# Shaping a nanobody against phage tail assembly chaperone G

Target, phage tail assembly chaperone G from Bacillales (possibly one domain of it): MANLKRNMIELVKDVKEGEIVTEKYLTPVFVPLKVVYEAVDLMGELNQLGKATEEGQEIDEKEIIYKMLEFTVKLYKGAFTKEQLEDGLHGPDAITTLQDQIIFIAQGKQTNATKEYLAKKN

Starting nanobody: QVQLQESGGGLVQAGGSLRLSCAASGHADSIYITGWFRQAPGKEREFVGAIDLRLDGTSYADSVKDRFTISRDNAKNTVYLEMNNLKPEDTAVYYCAAPVQAVLRLNREENYDYWGQGTQVTVSS

In silico complex, binder last:
């Protein structure tokens, strides 16, 4: 079996008695080029939002977060719903985690957590 | 724990150039966003510009756009602010800063957690 690049996302499922229950998901073995186009478009929007004081406040922050969520659900082929993704992301880390997925697709950069997970899985 | 240290400030004539450095140490491997802010005497601290190394993006305040450039030396965990065509109104203490997590808006100082001590830039007429 060919070793195609994959990325991982870890979602919180429950918090009980000092334990955090999570589930780890991998991107599909194959991700078509059209998903790359979407990631590149999102990176452009994120960079434009960073410049908002120069160009005005045309893009709502919540709107771009929703686009990142939708992209991520599509990337993982609906292994989780948008609501499950929203509920499973730790808020202070959420922007970083969502950006990791976009960067992986647009630039091929795996997270260190993905590399460690894949090394242990095999 | 991350420490940021600015350097390269000084006295320069109007029209001149100066390059500031922001060196990160400690657990600096997690620093992907560096912002530059400045504060003139009697004024509020204001955004100058920022770089996001993960998204490969830069942002600049309108007042410094086309005169200032932000870049990085990845080998040294150092970010630079290159200031050209300096004007007396650029006189200020310059600070570099970094957030603990990714942020959507780079120009909001409340998004930055780590701050340097500042370096004085004085532009004479």
């Amino acid at each position: 079996m060919a070793n195609l690049k994959r990325n991982m996302i870890e979602l919180v499922k429950d918090v009980k008695e000092g334990e955090i229950v999570t589930e780890k998901y991998l991107t599909p073995v194959f991700v078509p080029l059209k998903v790359v186009y979407e990631a590149v478009d999102l990176m452009g929007e994120l960079n434009q939002l960073g410049k908002a004081t120069e160009e005005g406040q045309e893009i709502d922050e919540k709107e771009i977060i929703y686009k990142m969520l939708e992209f991520t659900v599509k990337l993982y082929k609906g292994a989780f719903t948008k609501e499950q993704l929203e509920d499973g992301l730790h808020g202070p880390d959420a922007i970083t985690t969502l950006q990791d997925q976009i960067i992986f697709i647009a630039q091929g950069k795996q997270t260190n957590a993905t590399k460690e997970y894949l090394a242990k899985k095999n | 724990q991350v420490q940021l240290q600015e350097s390269g400030g000084g006295l320069v004539q109007a029209g001149g150039s100066l390059r500031l450095s922001c060196a990160a140490s400690g657990h600096a491997d997690s620093i992907y966003i560096t912002g530059w802010f400045r504060q003139a005497p009697g004024k509020e601290r204001e955004f100058v510009g920022a770089i996001d190394l993960r998204l490969d993006g830069t942002s600049y305040a309108d007042s410094v756009k086309d005169r200032f450039t932000i870049s990085r030396d990845n080998a040294k965990n150092t970010v630079y602010l290159e200031m050209n065509n300096l004007k007396p109104e650029d006189t200020a203490v310059y600070y570099c800063a970094a957030p603990v997590q990714a942020v959507l808006r780079l120009n909001r100082e409340e998004n930055y957690d780590y701050w340097g001590q500042g370096t004085q830039v004085t532009v004479s007429s």

The site is mostly helical. It includes the target's hydrophobic L46, L49, I65, I95 and I103, its acidic E61, D93 and D100, and a loop from A52 to Q57. The starting nanobody approaches mainly through CDR2 and CDR3.

All structures and binding outcomes here come from computation, and none has been measured. Residues are numbered sequentially along each chain, without an antibody numbering scheme. Every swap is in the nanobody, and each variant is built on and compared with the best design so far, initially the starting one.

## 1. Positions 101 and 104

Q: What do Q101->L and L104->F do in CDR3?

A: They are predicted to diminish binding, and neither is kept. Leucine rests against target P92 but cannot make glutamine's hydrogen bonds to target D93 and T96. Phenylalanine retains leucine's contacts with target L49, E61, I64, I65 and I95 and adds L46 and M68, while binder A102 loses its backbone hydrogen bond to target T96. The extra hydrophobic contact may not repay the lost polar bonds.

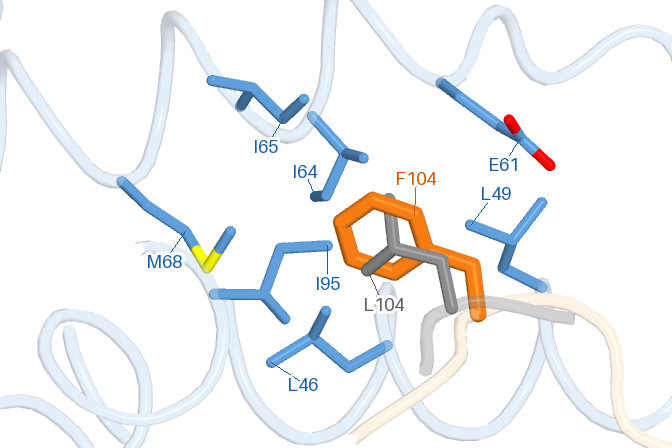
L104->F beside target L46, L49, I65 and I95, with the old side chain gray, the new one orange and target residues blue. The close-ups each come from a single predicted structure, whose polar contacts are dashed; a bond that most other predictions lack is treated as absent in the text.

## 2. Positions 54 and 55

Q: How does CDR2 respond to R54->P and L55->R?

A: The pair is predicted to destabilize the complex severely and is dropped. The variant cannot be placed reliably. Previously, binder R54 formed a salt bridge with target D100, and binder L55 lay against target L46 and I103. Removing that bridge and pushing a charge toward hydrophobic residues could both be costly.

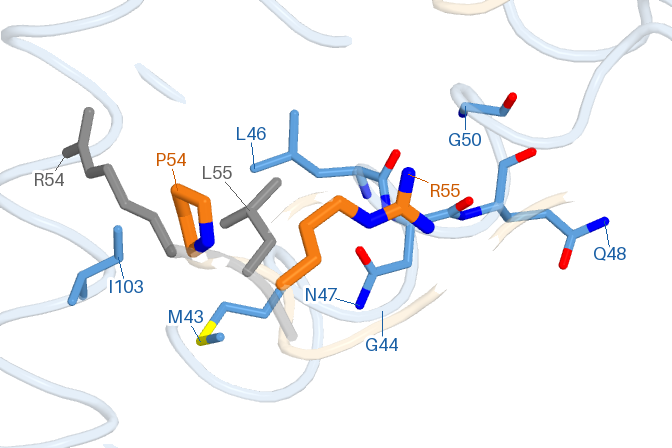
R54->P and L55->R laid onto the earlier design's pose, near target M43, L46, N47 and I103.

## 3. Positions 107 and 108

Q: What follows from N107->Y and R108->P in CDR3?

A: Together they are predicted to boost binding, and both carry forward. Asparagine only grazed target T53, whereas tyrosine lies along target A52, T53 and E54. Proline gives up arginine's salt bridge to target E61. The broad ring may suit the target's loop, and proline may steady CDR3, but this variant cannot separate their effects.

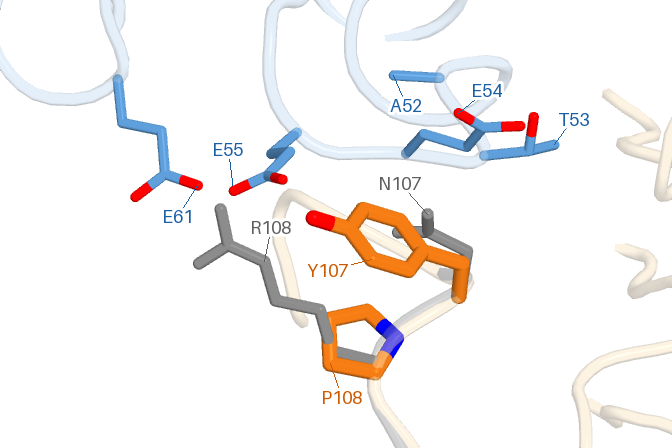
N107->Y and R108->P with target A52, T53, E54 and E61.

## 4. Position 109

Q: Does E109->Q in CDR3 matter?

A: Predicted binding is essentially unchanged, so E109 stays. Neither side chain makes lasting contact with the target, which probably explains why removing the charge has so little effect.

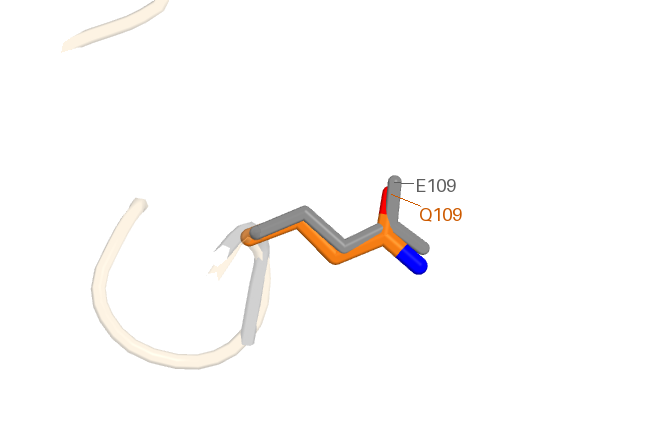
E109->Q, with no target residue close enough to draw.

## 5. Position 54

Q: What happens with R54->Y in CDR2?

A: This swap is predicted to diminish binding sharply, and it is discarded. Tyrosine still touches target I103, but the salt bridge to target D100 and a backbone hydrogen bond to target Q107 disappear. Hydrophobic contact alone seems insufficient here.

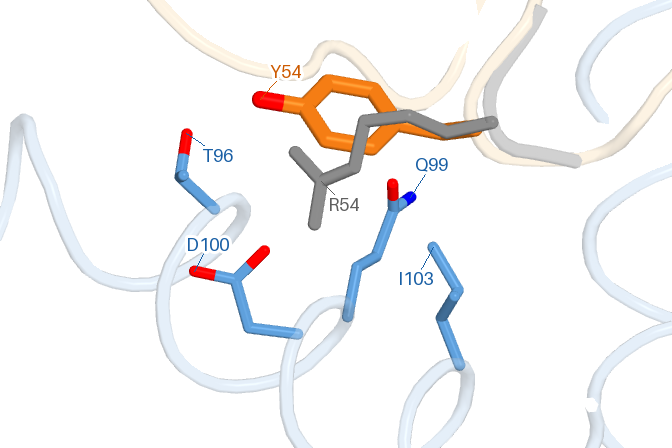
R54->Y near target Q99, D100 and I103.

## 6. Positions 54 and 103

Q: How do R54->Q in CDR2 and V103->A in CDR3 fare?

A: They are predicted to destabilize the complex greatly, and the variant is set aside. Glutamine touches target I103 but loses arginine's bonds to target D100 and Q107. Alanine, like valine, merely brushes target Q99. The missing polar bonds are a plausible cause, though neither swap is tested alone here.

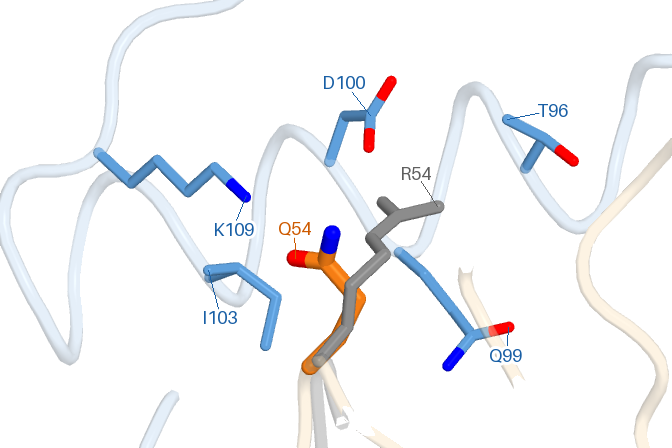
R54->Q among target T96, Q99, D100 and I103.

## 7. Positions 54 and 99

Q: And R54->Q with P99->A in CDR3?

A: This combination is predicted to stabilize the complex and becomes the best design so far. Glutamine now replaces the salt bridge with hydrogen bonds to target Q99 and D100, keeping the I103 contact and the backbone bond to Q107. Binder Y32 in CDR1 also settles against target T96 and hydrogen-bonds to D100, although binder Q101 lets go of target D93.

Neither proline nor alanine at binder position 99 holds onto the target. Removing proline may let the loops rearrange, which would explain why glutamine behaves differently than in variant 6.

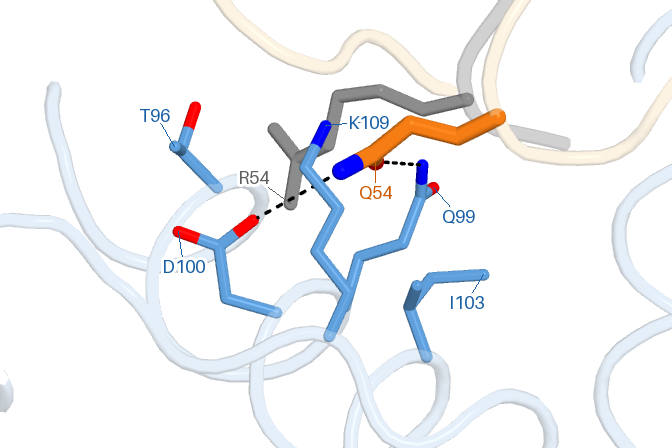
R54->Q facing target Q99, D100 and I103.

## 8. Positions 32 and 104

Q: What comes of Y32->F in CDR1 with L104->F in CDR3?

A: Predicted binding falls steeply, and both are rejected. No dependable bound arrangement emerges. Phenylalanine at 32 lacks the hydroxyl that bonded to target D100, while at 104 it puts a larger group between target L49, I65 and I95. Either could be responsible.

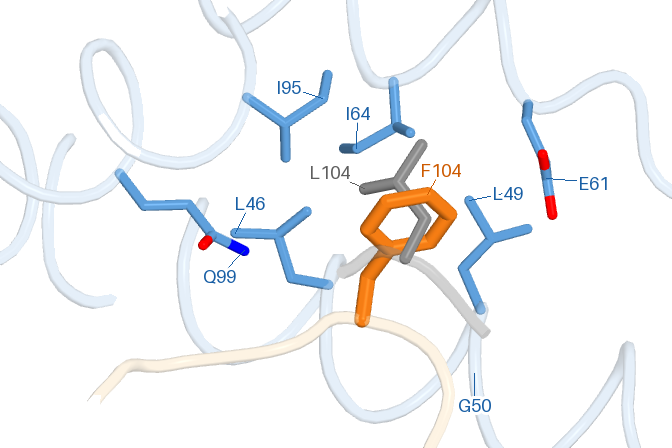
L104->F near target L46, L49, E61 and I95.

## 9. Positions 105 and 107

Q: What is the effect of R105->P and Y107->M in CDR3?

A: The pair is predicted to destabilize the complex substantially and is not kept. Where the nanobody sits becomes uncertain. Proline cannot reproduce arginine's salt bridge to target E61, and methionine lacks the ring and hydroxyl that engaged target A52 to E55. Two neighboring holds are probably weakened at once.

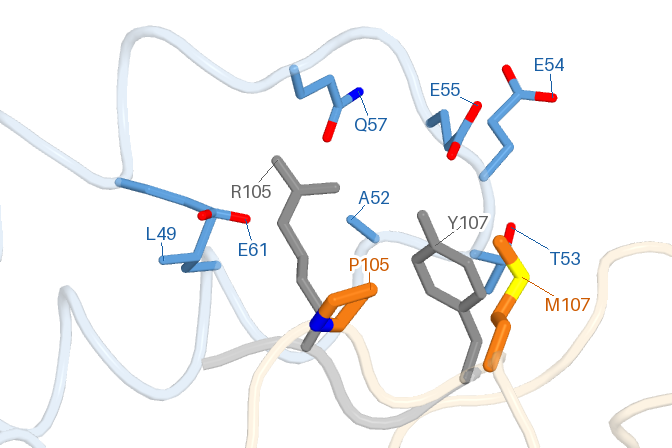
R105->P and Y107->M laid onto the earlier design's pose, near target A52, T53, E54, E55 and E61.

## 10. Positions 54 and 104

Q: Where do Q54->R in CDR2 and L104->F in CDR3 lead?

A: They are predicted to diminish binding markedly, so Q54 and L104 remain. Arginine restores the salt bridge to target D100, but the hydrogen bond to target Q99 goes, and binder Y32 loses D100. Phenylalanine again reaches target L46 and M68. Arginine may displace Y32, or the larger ring may shift the fit.

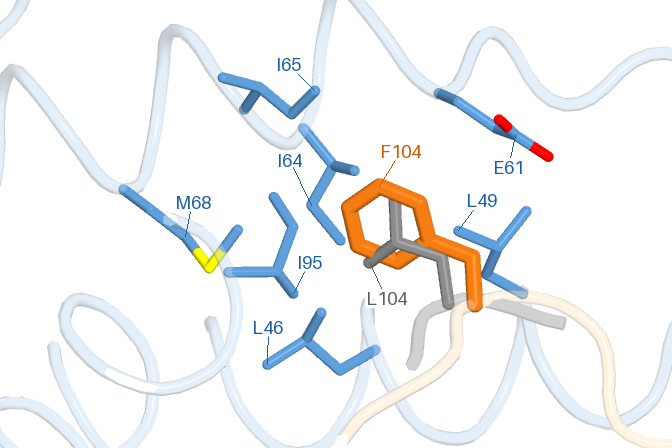
L104->F among target L46, L49, I65, M68 and I95.

## 11. Position 108

Q: What does P108->R in CDR3 do alone?

A: It is predicted to destabilize the complex, and proline stays. Arginine regains its salt bridge to target E61, where proline had no lasting contact. However, binder Q54 loses its hydrogen bond to target D100, and binder Y32 and S59 lose close contact with target D100 and K51, respectively. Proline may therefore help by shaping the loop.

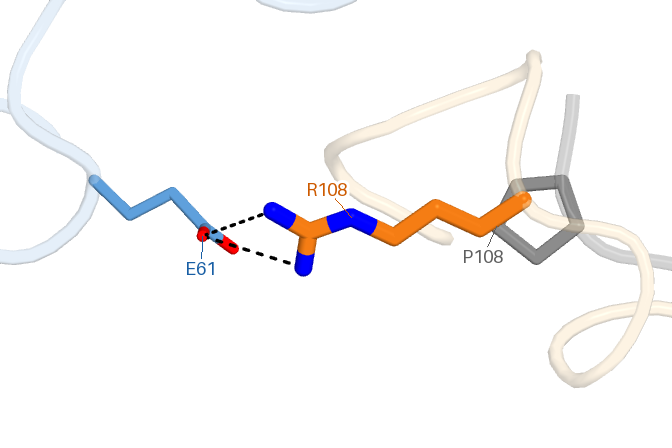
P108->R beside target E61.

## 12. Positions 59 and 107

Q: How do S59->E in CDR2 and Y107->N in CDR3 play out?

A: They are predicted to diminish binding and are dropped. Serine hydrogen-bonded to the backbone of target G50 and K51, whereas glutamate sits by target E54, with which it shares a negative charge. Asparagine trades tyrosine's broad loop contact for a faint touch on target T53. Repulsion and lost contact may both contribute.

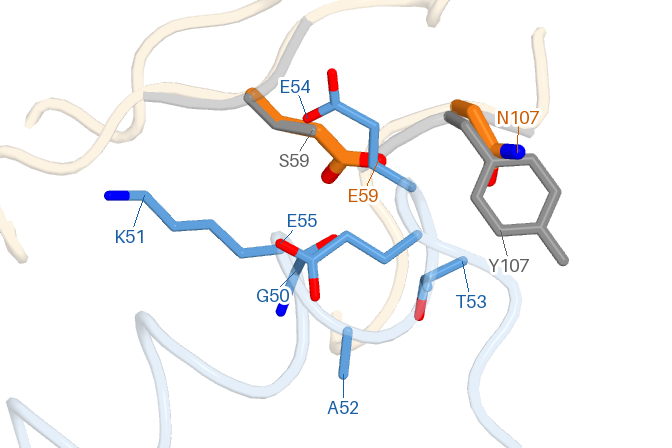
S59->E and Y107->N along target G50 to E55.

## 13. Positions 101 and 105

Q: What about Q101->S and R105->H in CDR3?

A: The variant is predicted to destabilize the complex heavily and is discarded. Position 101 has only marginal contact before and after. Histidine hydrogen-bonds to target E61 but loses arginine's salt bridge and its reach to target L49, A52 and Q57. Binder Y107 also loosens its hold on the target's loop. The shorter, mostly neutral histidine is the likelier cause, though it is not isolated.

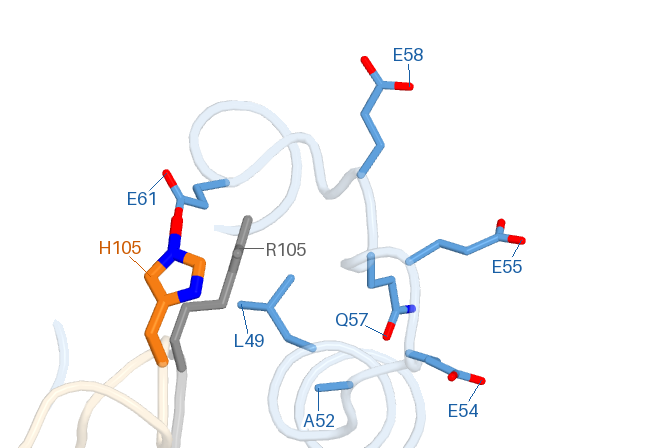
R105->H near target L49, A52, Q57 and E61.

## 14. Position 100

Q: Does V100->L in CDR3 make a difference?

A: Binding is predicted to stay about level, and valine is retained. Neither residue consistently reaches the target. Binder R105 loses its hydrogen bond to the backbone of target Q57, suggesting that this bond is dispensable.

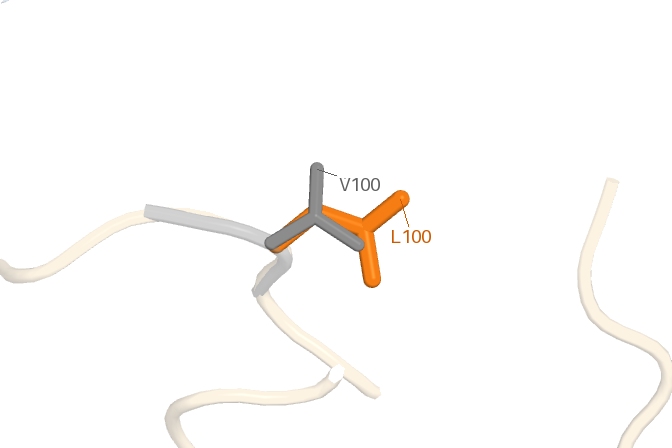
V100->L, with no target residue near enough to show.

## 15. Positions 104 and 107

Q: What results from L104->Y and Y107->P in CDR3?

A: These swaps are predicted to diminish binding drastically, and neither carries forward. The model finds no trustworthy placement. Tyrosine brings bulk and a hydroxyl to the largely hydrophobic patch around target L49 and I95, while proline removes the ring that covered the target's loop. Either might disrupt the fit.

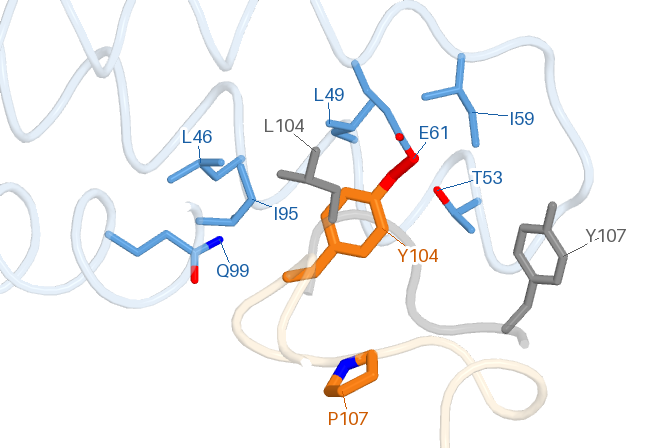
L104->Y and Y107->P near target L49, T53, E61 and I95.

## 16. Positions 32 and 104

Q: How does the design take Y32->A in CDR1 and L104->I in CDR3?

A: The pair is predicted to destabilize the complex severely and is rejected. The binding arrangement is left unresolved. Alanine removes the ring and hydroxyl that met target T96 and D100. Isoleucine branches closer to the backbone than leucine and may fit differently against target L49 and I95.

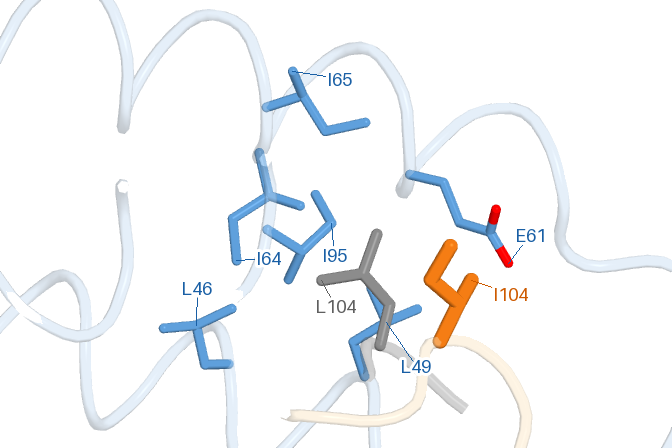
L104->I laid onto the earlier design's pose, among target L46, L49, I65 and I95.

## 17. Positions 102 and 107

Q: What do A102->G and Y107->N change in CDR3?

A: They are predicted to diminish binding and are not adopted. Glycine keeps the backbone hydrogen bond to target T96 but loses alanine's snug contact with target I95, T96 and Q99. Asparagine only skims the target's loop. Binder Q54 also exchanges its bonds to target Q99 and D100 for one to K109. Both smaller residues plausibly loosen the fit.

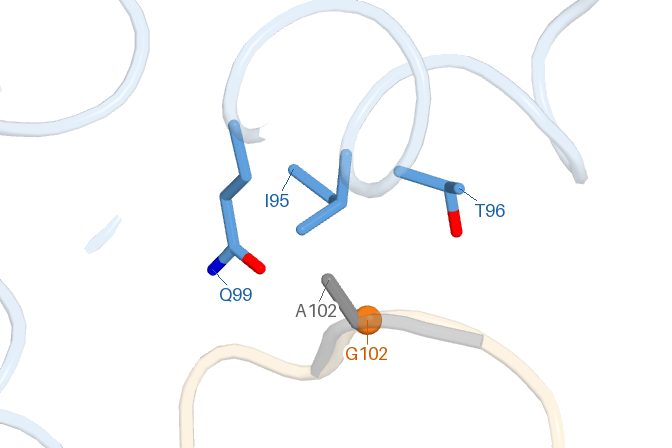
A102->G beside target I95, T96 and Q99.

## 18. Position 103

Q: What does V103->A in CDR3 do alone?

A: It is predicted to boost binding and is kept. Both residues only graze target I95. Binder Q101 regains its hydrogen bond to target D93, while binder T58 and R105 lose bonds to target K51 and Q57. These contacts do not clearly explain the gain. The same swap accompanied a large predicted loss in variant 6, so its surroundings appear to matter.

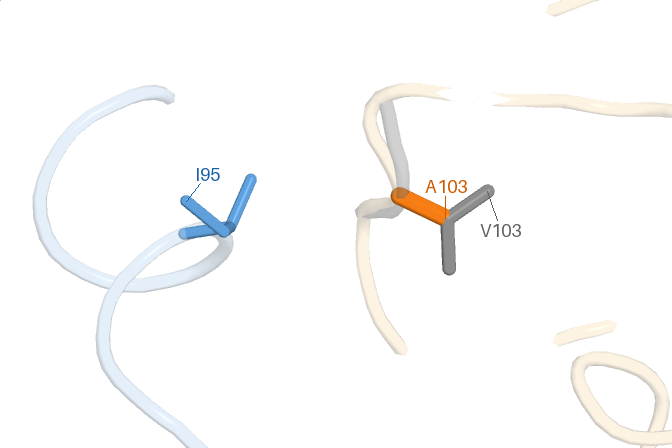
V103->A beside target I95.

## The resulting design

The best design overall carries R54->Q, P99->A, V103->A, N107->Y and R108->P. It is predicted to bind far more strongly than the starting nanobody, with a confidently modelled interface.

Final nanobody: QVQLQESGGGLVQAGGSLRLSCAASGHADSIYITGWFRQAPGKEREFVGAIDLQLDGTSYADSVKDRFTISRDNAKNTVYLEMNNLKPEDTAVYYCAAAVQAALRLYPEENYDYWGQGTQVTVSS

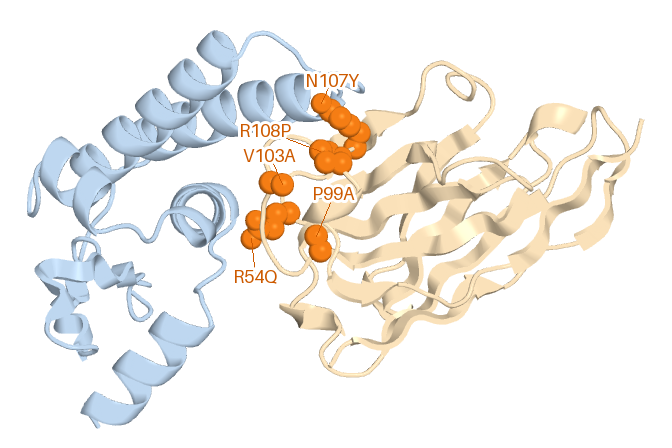
The final complex, with the target pale blue, the binder pale orange and the side chains that differ from the start as orange spheres.

## What this target wants from a binder

The predictions favor hydrophobic contact flanked by well-placed polar groups. Binder L104 meets target L49, I65 and I95, the small A102 fits against target T96, and L55 covers target M43 and L46. Around target D100, they favor the hydrogen-bonding pair Y32 and Q54, with glutamine succeeding in the company of A99. Binder Q101 adds a hydrogen bond to target D93.

Across the site, they favor a long, positive R105 for target E61, an aromatic Y107 along target A52 to E55, and a small, polar S59 by the target's G50 and K51 backbone. Binder P108 and A103 are preferred despite little direct contact, while conservative swaps at 100 and 109 make little difference.

The predictions argue against tyrosine at binder position 54, an acid at 59, and replacing Y32, L104, R105 or Y107, although evidence for all but the first comes from paired swaps. They also caution against adding contact for its own sake: the extra reach of F104 and the salt bridge of R108 both come with losses elsewhere in the interface.